Mutating a minibinder against an ArsR-type domain

The target is an HTH arsR-type domain-containing protein from Formimonas warabiya, or possibly one domain of it: MFASLGNQTRLHVVEFLSRGPASVREIAEGVGIKQSITSQHLAVLQHAGITVCRREGQQHYYSLRGPRIVQILQLAEEFYELNRENLNHLWEGESE

The starting binder is a 90-residue miniprotein: HRTAEEAAAEFYRVAEEVVREAREEGDEETASNALFFGRLARRALEAPEGRKLEYFEALQVLMALMPYPEGYYRRLMRYVHEILRELRRR

In silico complex, binder last:
């Protein structure tokens, strides 16, 4: 999914969370990155409305916002692929 | 209060600023992404009215998944949030 995107790490975070809620530590271990980097990715995802955060005790748990976000992710892939090809075509014409 | 179309115009303007700033720093990847997001926003505005919301939601997701410096991301995402808020009221 999204094989041509440049930031595969945030895609891995999203894929990991599709399996259920997880703490920053669990995400970092599952994706294979440092916790500080994981938190930075989660902040971007939360700001974009992809993930939500819930505090339980001393831990913050992240999950995908809901089942609708899976549908939006599928549409985003289609939107990217269809418009990526057209954009490349347009850029060739515009550079003239 | 701005319409979705007016917020998209601001998005375009800021995207052009991001392109210039990124190129001055030698960051061609960020410049290319900002140009791409601007063109996607145009295409989302051209969509049938009943499809615009989901296309801008898709743009929001793509911006979150594609790499570029966080400062540029926040400047652009602000307008996408405004566009989405306006479309959701319709």
């Amino acid at each position: 999914m999204f094989a041509s995107l440049g930031n595969q790490t945030r895609l891995h975070v999203v894929e990991f969370l599709s399996r259920g809620p997880a703490s920053v530590r669990e995400i970092a271990e599952g994706v294979g990155i440092k916790q500080s980097i994981t938190s930075q990715h989660l902040a971007v995802l939360q700001h974009a409305g992809i993930t939500v955060c819930r505090r339980e005790g001393q831990q913050h748990y992240y999950s995908l916002r809901g089942p609708r976000i899976v549908q939006i992710l599928q549409l985003a892939e289609e939107f990217y692929e269809l418009n990526r090809e057209n954009l490349n075509h347009l850029w060739e014409g515009e550079s003239e | 209060h701005r319409t979705a179309e007016e917020a998209a115009a601001e998005f375009y303007r800021v995207a052009e600023e991001v392109v210039r700033e990124a190129r001055e720093e030698g960051d061609e990847e960020t410049a290319s992404n900002a140009l791409f997001f601007g063109r996607l926003a145009r295409r989302a505005l051209e969509a049938p009215e009943g499809r615009k919301l989901e296309y801008f939601e898709a743009l929001q997701v793509l911006m979150a998944l594609m790499p570029y410096p966080e400062g540029y991301y926040r400047r652009l995402m602000r307008y996408v949030h405004e566009i989405l808020r306006e479309l959701r009221r319709r």

The site is mostly helical. It spans the target's N-terminal residues, the stretch from Val44 to Ile50, and the region from Arg68 toward the C-terminus, and it faces binder helices 2, 3 and 4. All structures and binding effects here are computed predictions, with no experimental measurement behind them. Each step mutates the working design, meaning the best binder so far, and is judged against it.

1. What does Val61Ile do in helix 3, where the valine rests against target Ile50 and Ala76? Result: The mutation is predicted to be deleterious and is set aside. Isoleucine keeps target Ile50 and trades Ala76 for Ile72 and Leu73, while binder Leu65 and Met66 lose target Phe2 and Tyr80, respectively. The extra carbon may nudge neighboring residues out of place.

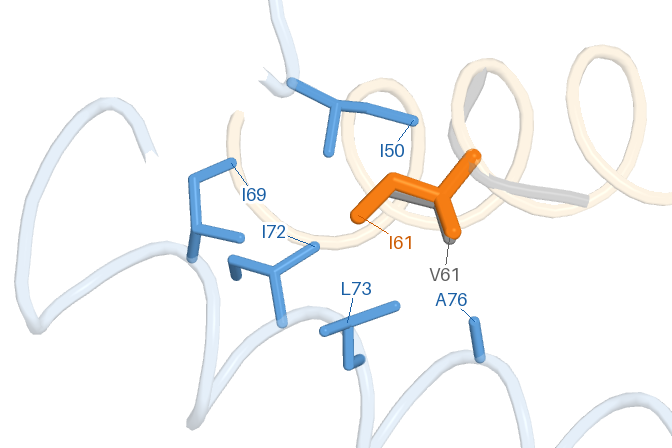
Val61Ile near target Ile50, Ile72, Leu73 and Ala76, with the old side chain gray, the new one orange and target residues blue. Throughout, dashed lines are the polar contacts of just the one model drawn; the discussion ignores those that don't recur across predictions.

2. Tyr73 in helix 4 lies against target His47, so how does Tyr73Arg fare? Result: The variant is more likely to bind, by the model, and becomes the working design. Arginine packs against target Val44, although it brings a positive charge near target Arg10. Its flexible chain may fit better than a ring, but the contacts do not fully explain the gain.

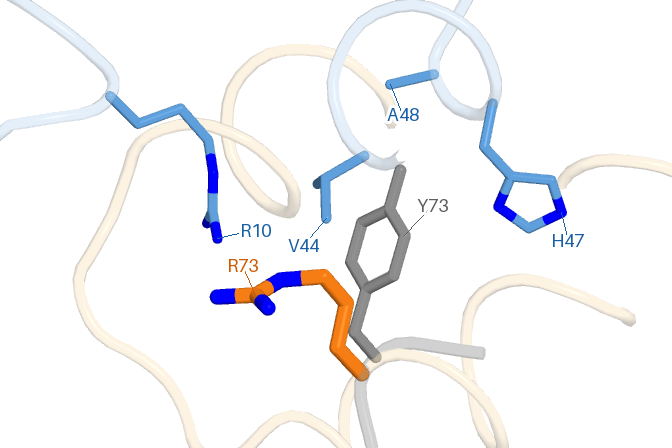
Tyr73Arg with target Arg10, Val44, His47 and Ala48.

3. What follows from Glu54Asp, which shortens a helix 3 acid that touches target Leu75? Result: The change is predicted to be neutral, so Glu54 stays. Aspartate gives up target Leu75 for a salt bridge to Arg68 and contact with Ile72, apparently an even trade.

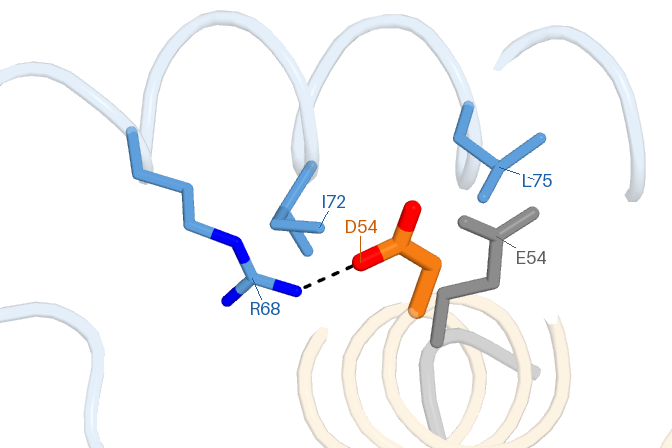
Glu54Asp with target Arg68, Ile72 and Leu75.

4. Glu57 in helix 3 forms a salt bridge with target Arg68 and leans on Ile72. What happens with Glu57Thr? Result: It is expected to reduce affinity sharply and is dropped. The binder can no longer be placed reliably, perhaps because threonine has neither the charge nor the reach to pair with the arginine.

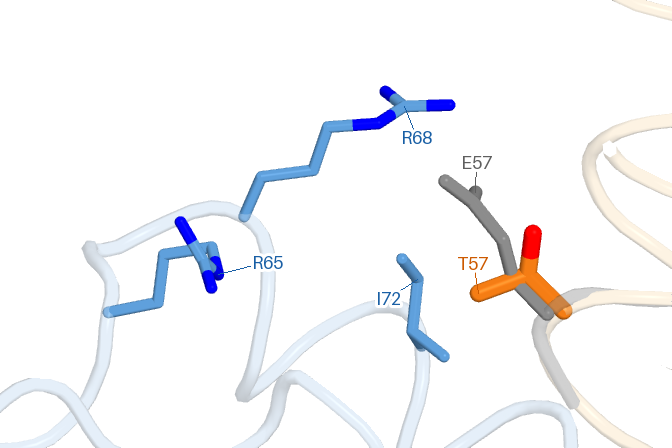
Glu57Thr with target Arg65, Arg68 and Ile72.

5. How does Ala58Gln fare in helix 3, where the alanine meets target Leu75, Ala76 and Phe79? Result: The prediction is strongly deleterious, and Ala58 stays. No dependable binding arrangement emerges. A long polar side chain probably cannot fit where a methyl group sat against a nonpolar surface.

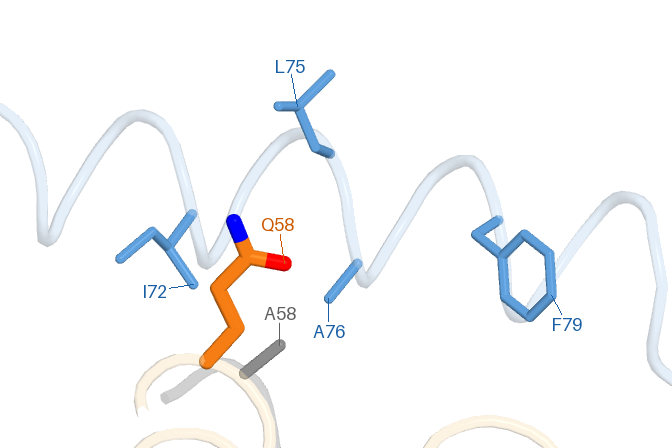
Ala58Gln with target Ile72, Leu75, Ala76 and Phe79.

6. Tyr55, also in helix 3, covers target Leu75 and Phe79. What is the effect of Tyr55Gly? Result: By the model, this variant is far less likely to bind, and it is discarded. Its position on the target is uncertain. Glycine removes the aromatic cover and tends to loosen helices, and either effect could be responsible.

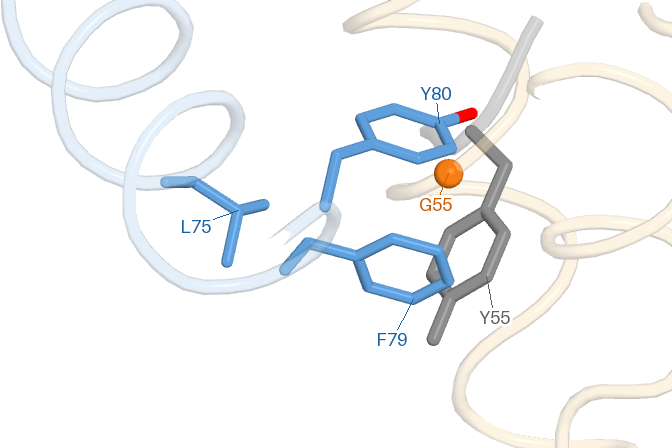
Tyr55Gly with target Leu75, Phe79 and Tyr80.

7. What does Arg73Trp do, given that the arginine touches target Val44 and lies near Arg10? Result: A large reduction in affinity is expected, so arginine remains. Tryptophan contacts target His47, as tyrosine did, while binder Met77 loses that histidine and binder Met66 loses target Tyr80. Both aromatics trail arginine, suggesting that a rigid ring suits this spot poorly.

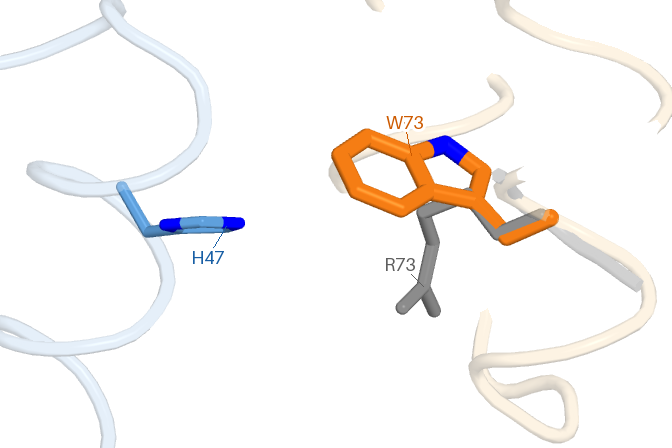
Arg73Trp with target His47, the old binder laid onto the new pose.

8. Ala64 in helix 3 hydrogen-bonds through its backbone to target Arg10. How does Ala64Met turn out? Result: It is predicted to be highly deleterious and is not kept. The model finds no convincing placement for the binder. With the backbone so close to the target, there may be no room for a long side chain.

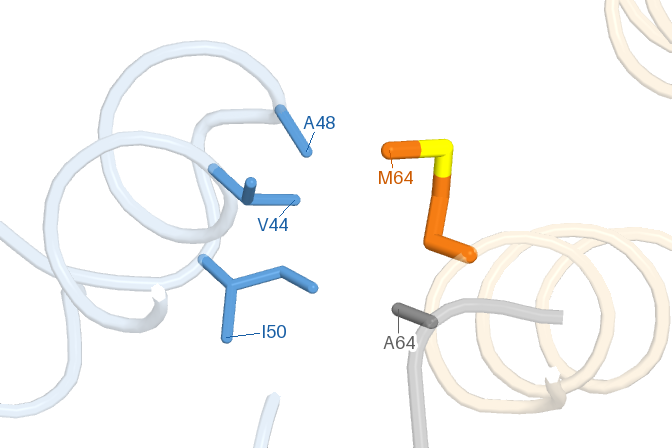
Ala64Met with target Val44, Ala48 and Ile50.

9. What about Ala64Gly, at the same backbone link to target Arg10? Result: This is expected to reduce affinity, though less than methionine, and alanine stays. The hydrogen bond survives, and binder Val61, Leu62 and Pro67 add contacts with target Ile72, Leu5 and Gly6, respectively. The contacts do not explain the loss; glycine may make the helix end too flexible.

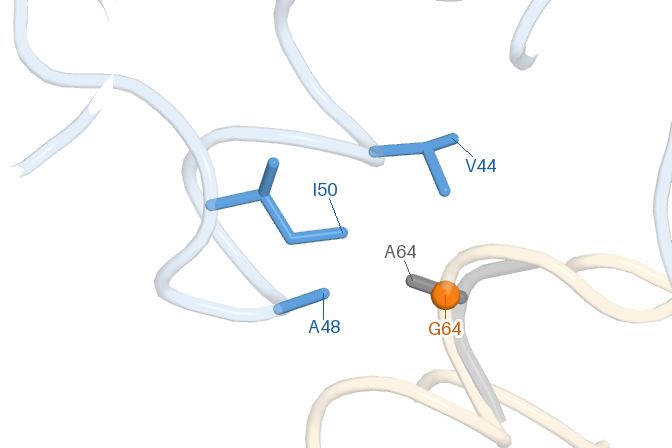
Ala64Gly with target Val44, Ala48 and Ile50.

10. Leu40 in helix 2 rests on target Phe79. What comes of Leu40Ala? Result: The variant is less likely to bind, by the model, and Leu40 is retained. Alanine still touches target Phe79, and binder Met66 regains contact with target Leu5, but a methyl group presumably buries less of the aromatic ring.

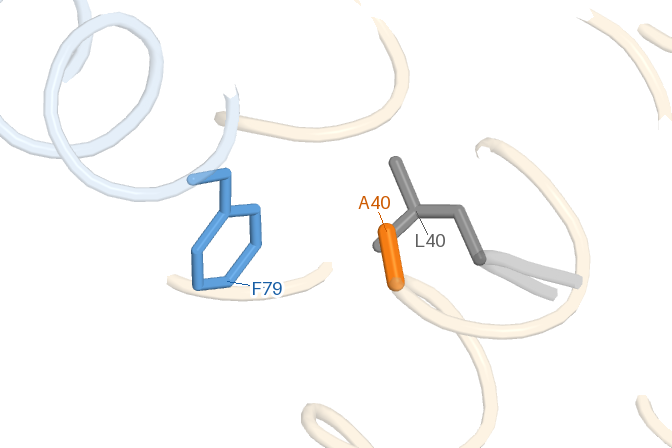
Leu40Ala with target Phe79.

11. In helix 3, Glu57 pairs with target Arg68 and touches Ile72, while Leu65 contacts target Phe2 and Ile50. How does Glu57Leu + Leu65Phe fare? Result: The pair is predicted to be strongly deleterious and is dropped. Leu57 keeps target Ile72 but has no salt bridge. Phe65 nestles among target Arg10, Leu11, Val14, Leu45, Ile50 and Leu73, with a backbone hydrogen bond to Asn7. Losing the charge would fit step 4, but the two effects cannot be separated.

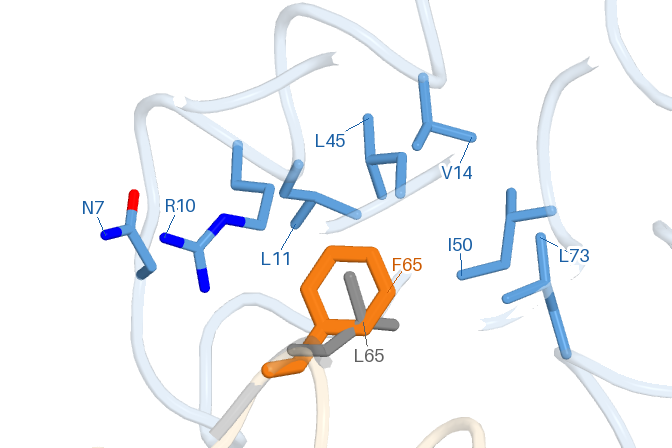
Leu65Phe with target Asn7, Arg10, Leu11, Val14, Leu45, Ile50 and Leu73.

12. What does Leu62Thr do in helix 3, where the leucine sits against target Ala76? Result: Affinity is expected to fall steeply, so leucine stays. The modelled complex is unreliable. Threonine is shorter, more polar and branched near the backbone, which probably suits this nonpolar patch poorly.

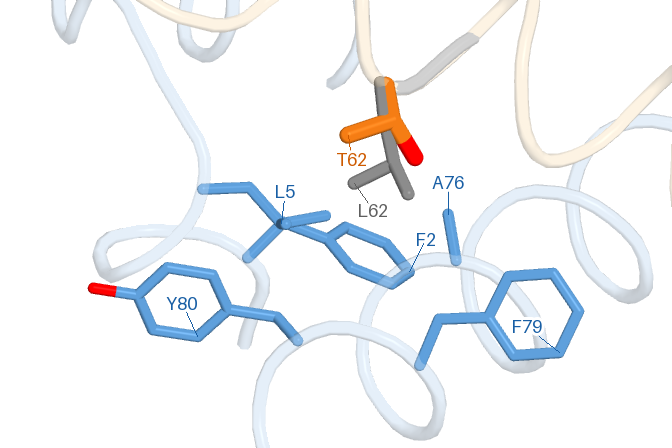
Leu62Thr with target Phe2, Leu5, Ala76, Phe79 and Tyr80.

13. How does Ala64Phe behave at the residue whose backbone bonds to target Arg10? Result: The model rates the variant much less likely to bind, and it is set aside. As with methionine, no trustworthy arrangement appears, again suggesting too little room for bulk.

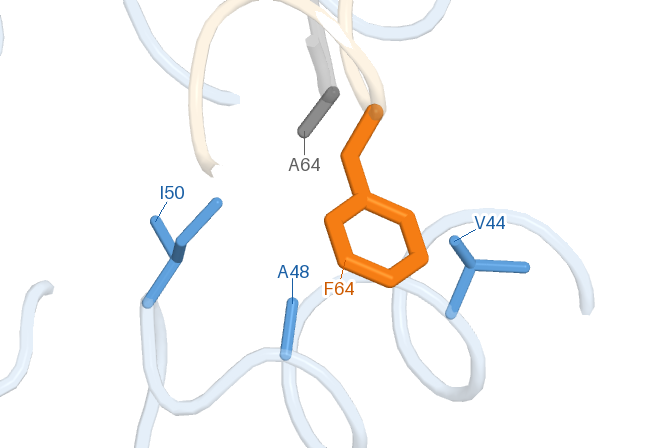
Ala64Phe with target Val44, Ala48 and Ile50.

14. Ala41 in helix 2 has no lasting contact with the target. What is the effect of Ala41Ser? Result: The mutation is predicted to be beneficial and joins the working design. Serine makes no steady contact either, so the interface does not explain the gain. An effect on the binder's own helix packing is possible.

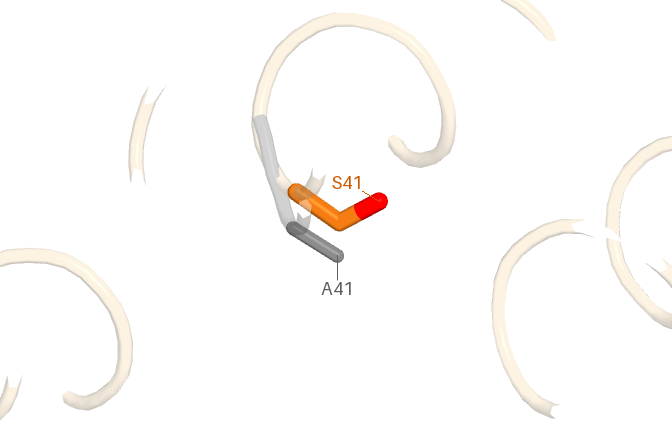
Ala41Ser, with no target residue close enough to be drawn.

15. Arg23 in helix 1 has no regular target partner, while Leu65 now touches target Phe2, Arg10 and Leu11. What happens with Arg23His + Leu65Asp? Result: The combination is expected to reduce affinity greatly and is discarded. The binder's placement becomes doubtful. Burying an acid in a largely hydrophobic pocket is a plausible cause, though neither mutation is tested alone.

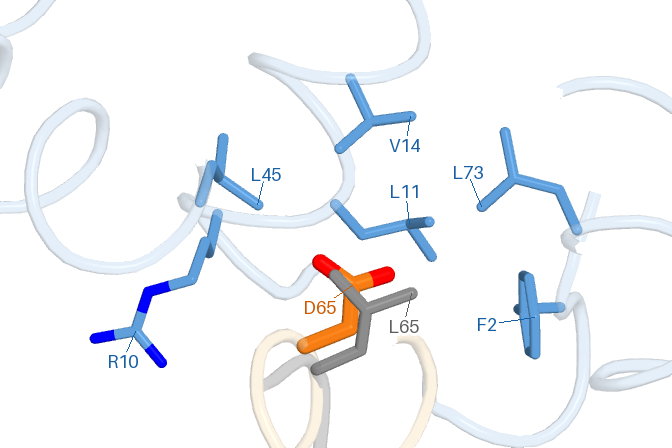
Leu65Asp with target Phe2, Arg10, Leu11, Val14, Leu45 and Leu73, the variant laid onto the earlier design's pose.

16. Phe36 in helix 2 lies against target Asn83 and Leu87, and Leu53 in helix 3 grazes target Arg68. How does Phe36Asn + Leu53Trp do? Result: This variant is far less likely to bind, by the model, and is not kept. Asn36 hydrogen-bonds to target Asn83, Trp53 still only brushes Arg68, and binder Glu57 gains a salt bridge to target Arg65. The new polar links may not repay the lost phenylalanine packing, although tryptophan could also be responsible.

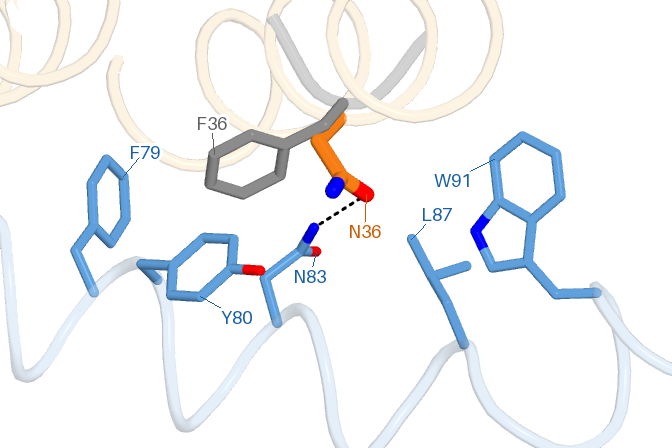
Phe36Asn with target Phe79, Tyr80, Asn83, Leu87 and Trp91.

17. Ala31 in helix 2 makes no consistent target contact, and Met77 in helix 4 touches target His47. What does Ala31Val + Met77Glu bring? Result: The pair is expected to enhance affinity, and both mutations are carried forward. Val31 remains without a steady partner, and Glu77 still lies against target His47. Binder Arg39 gains a hydrogen bond to target Asn83, and binder His81 gains one to target His47. These bonds may help, but neither mutation can be credited alone.

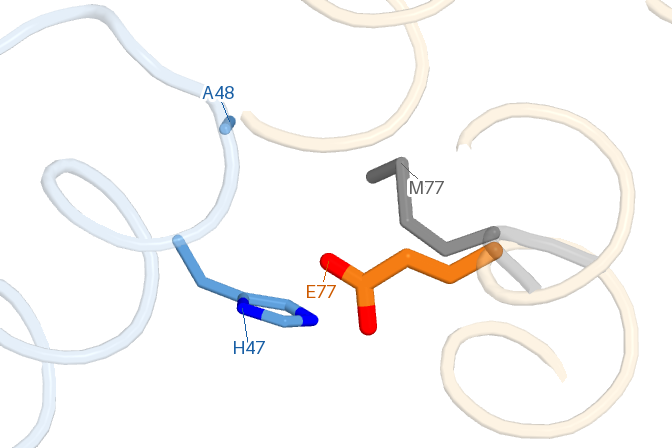
Met77Glu with target His47 and Ala48.

18. Leu62 now contacts target Phe2, Ala76 and Tyr80. What is the effect of Leu62Val? Result: A strongly deleterious effect is predicted, and leucine stays. Valine reaches only target Ala76. Binder Val61 shifts from target Ala76 to Ile72, and binder Arg39 loses its bond to target Asn83. Since nonpolar valine fares badly like threonine, leucine's length and shape probably matter.

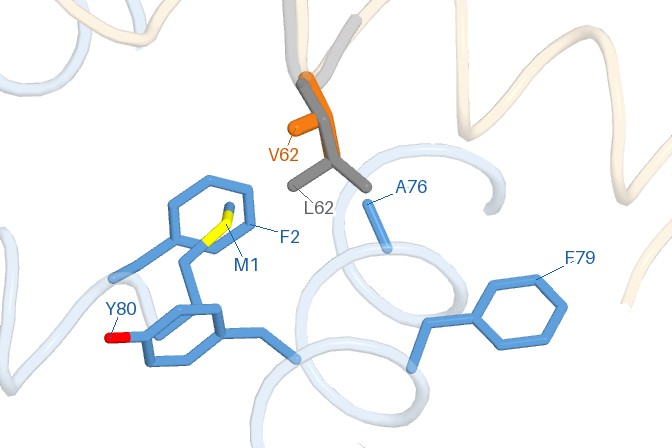
Leu62Val with target Met1, Phe2, Ala76, Phe79 and Tyr80.

19. Val61 meets target Ile50 and Ala76, and Leu65 meets target Phe2 and Leu11. How does Val61Met + Leu65Phe turn out? Result: By the model, binding is much less likely, and the pair is dropped. No clear binding position is found. Enlarging residues one helical turn apart may overfill the interface, though their separate effects are unknown.

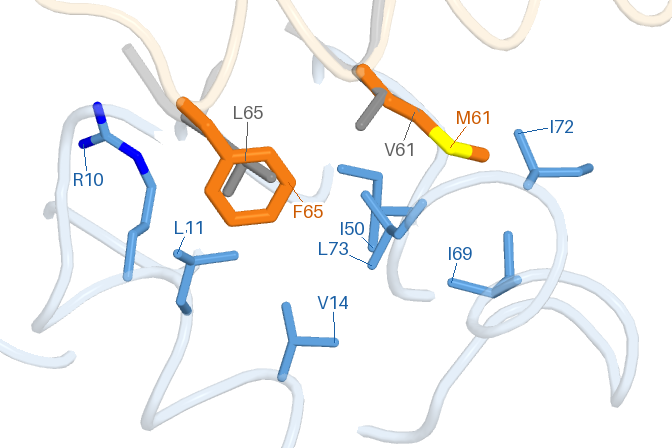
Val61Met + Leu65Phe with target Arg10, Leu11, Val14, Ile50, Ile69, Ile72 and Leu73.

The best design comes from step 17 and carries Ala31Val + Ala41Ser + Tyr73Arg + Met77Glu. It is far more likely to bind than the start, by the model, and its interface is predicted with confidence.

Its sequence is: HRTAEEAAAEFYRVAEEVVREAREEGDEETVSNALFFGRLSRRALEAPEGRKLEYFEALQVLMALMPYPEGYRRRLERYVHEILRELRRR

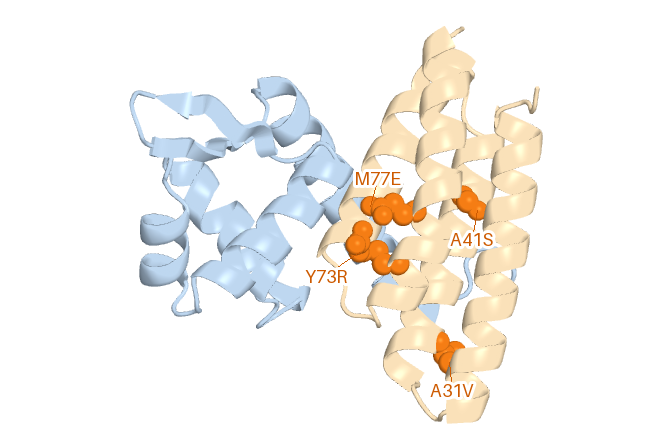
The final complex, with the target pale blue, the binder pale orange and side chains that differ from the start as orange spheres.

The predictions favor a closely fitted helix 3 at the center of the interface. On the binder, that means aromatic Tyr55 over target Leu75 and Phe79, small Ala58 and Ala64, compact Val61 against target Ile50 and Ala76, and the reach of Leu62 toward target Phe2 and Tyr80. Binder Glu57 supplies an acid for target Arg68, while position 54 accepts either acid. Leucine appears to suit binder position 65, although its replacements are tested only in pairs.

On the flanks, the predictions favor hydrophobic cover for target Phe79 from binder Leu40 and, less certainly, Phe36. They also favor arginine over an aromatic at binder position 73, and a polar setting for target His47 from binder Glu77 and His81, with the caveat that Glu77 arrives together with Val31. Serine at binder position 41 is favored without a steady target contact. The changes to avoid are bulk at binder positions 58, 61 and 64, glycine at 55 or 64, shorter side chains at 40 and 62, and loss of the acid at 57. Extra contacts alone do not make a better predicted binder.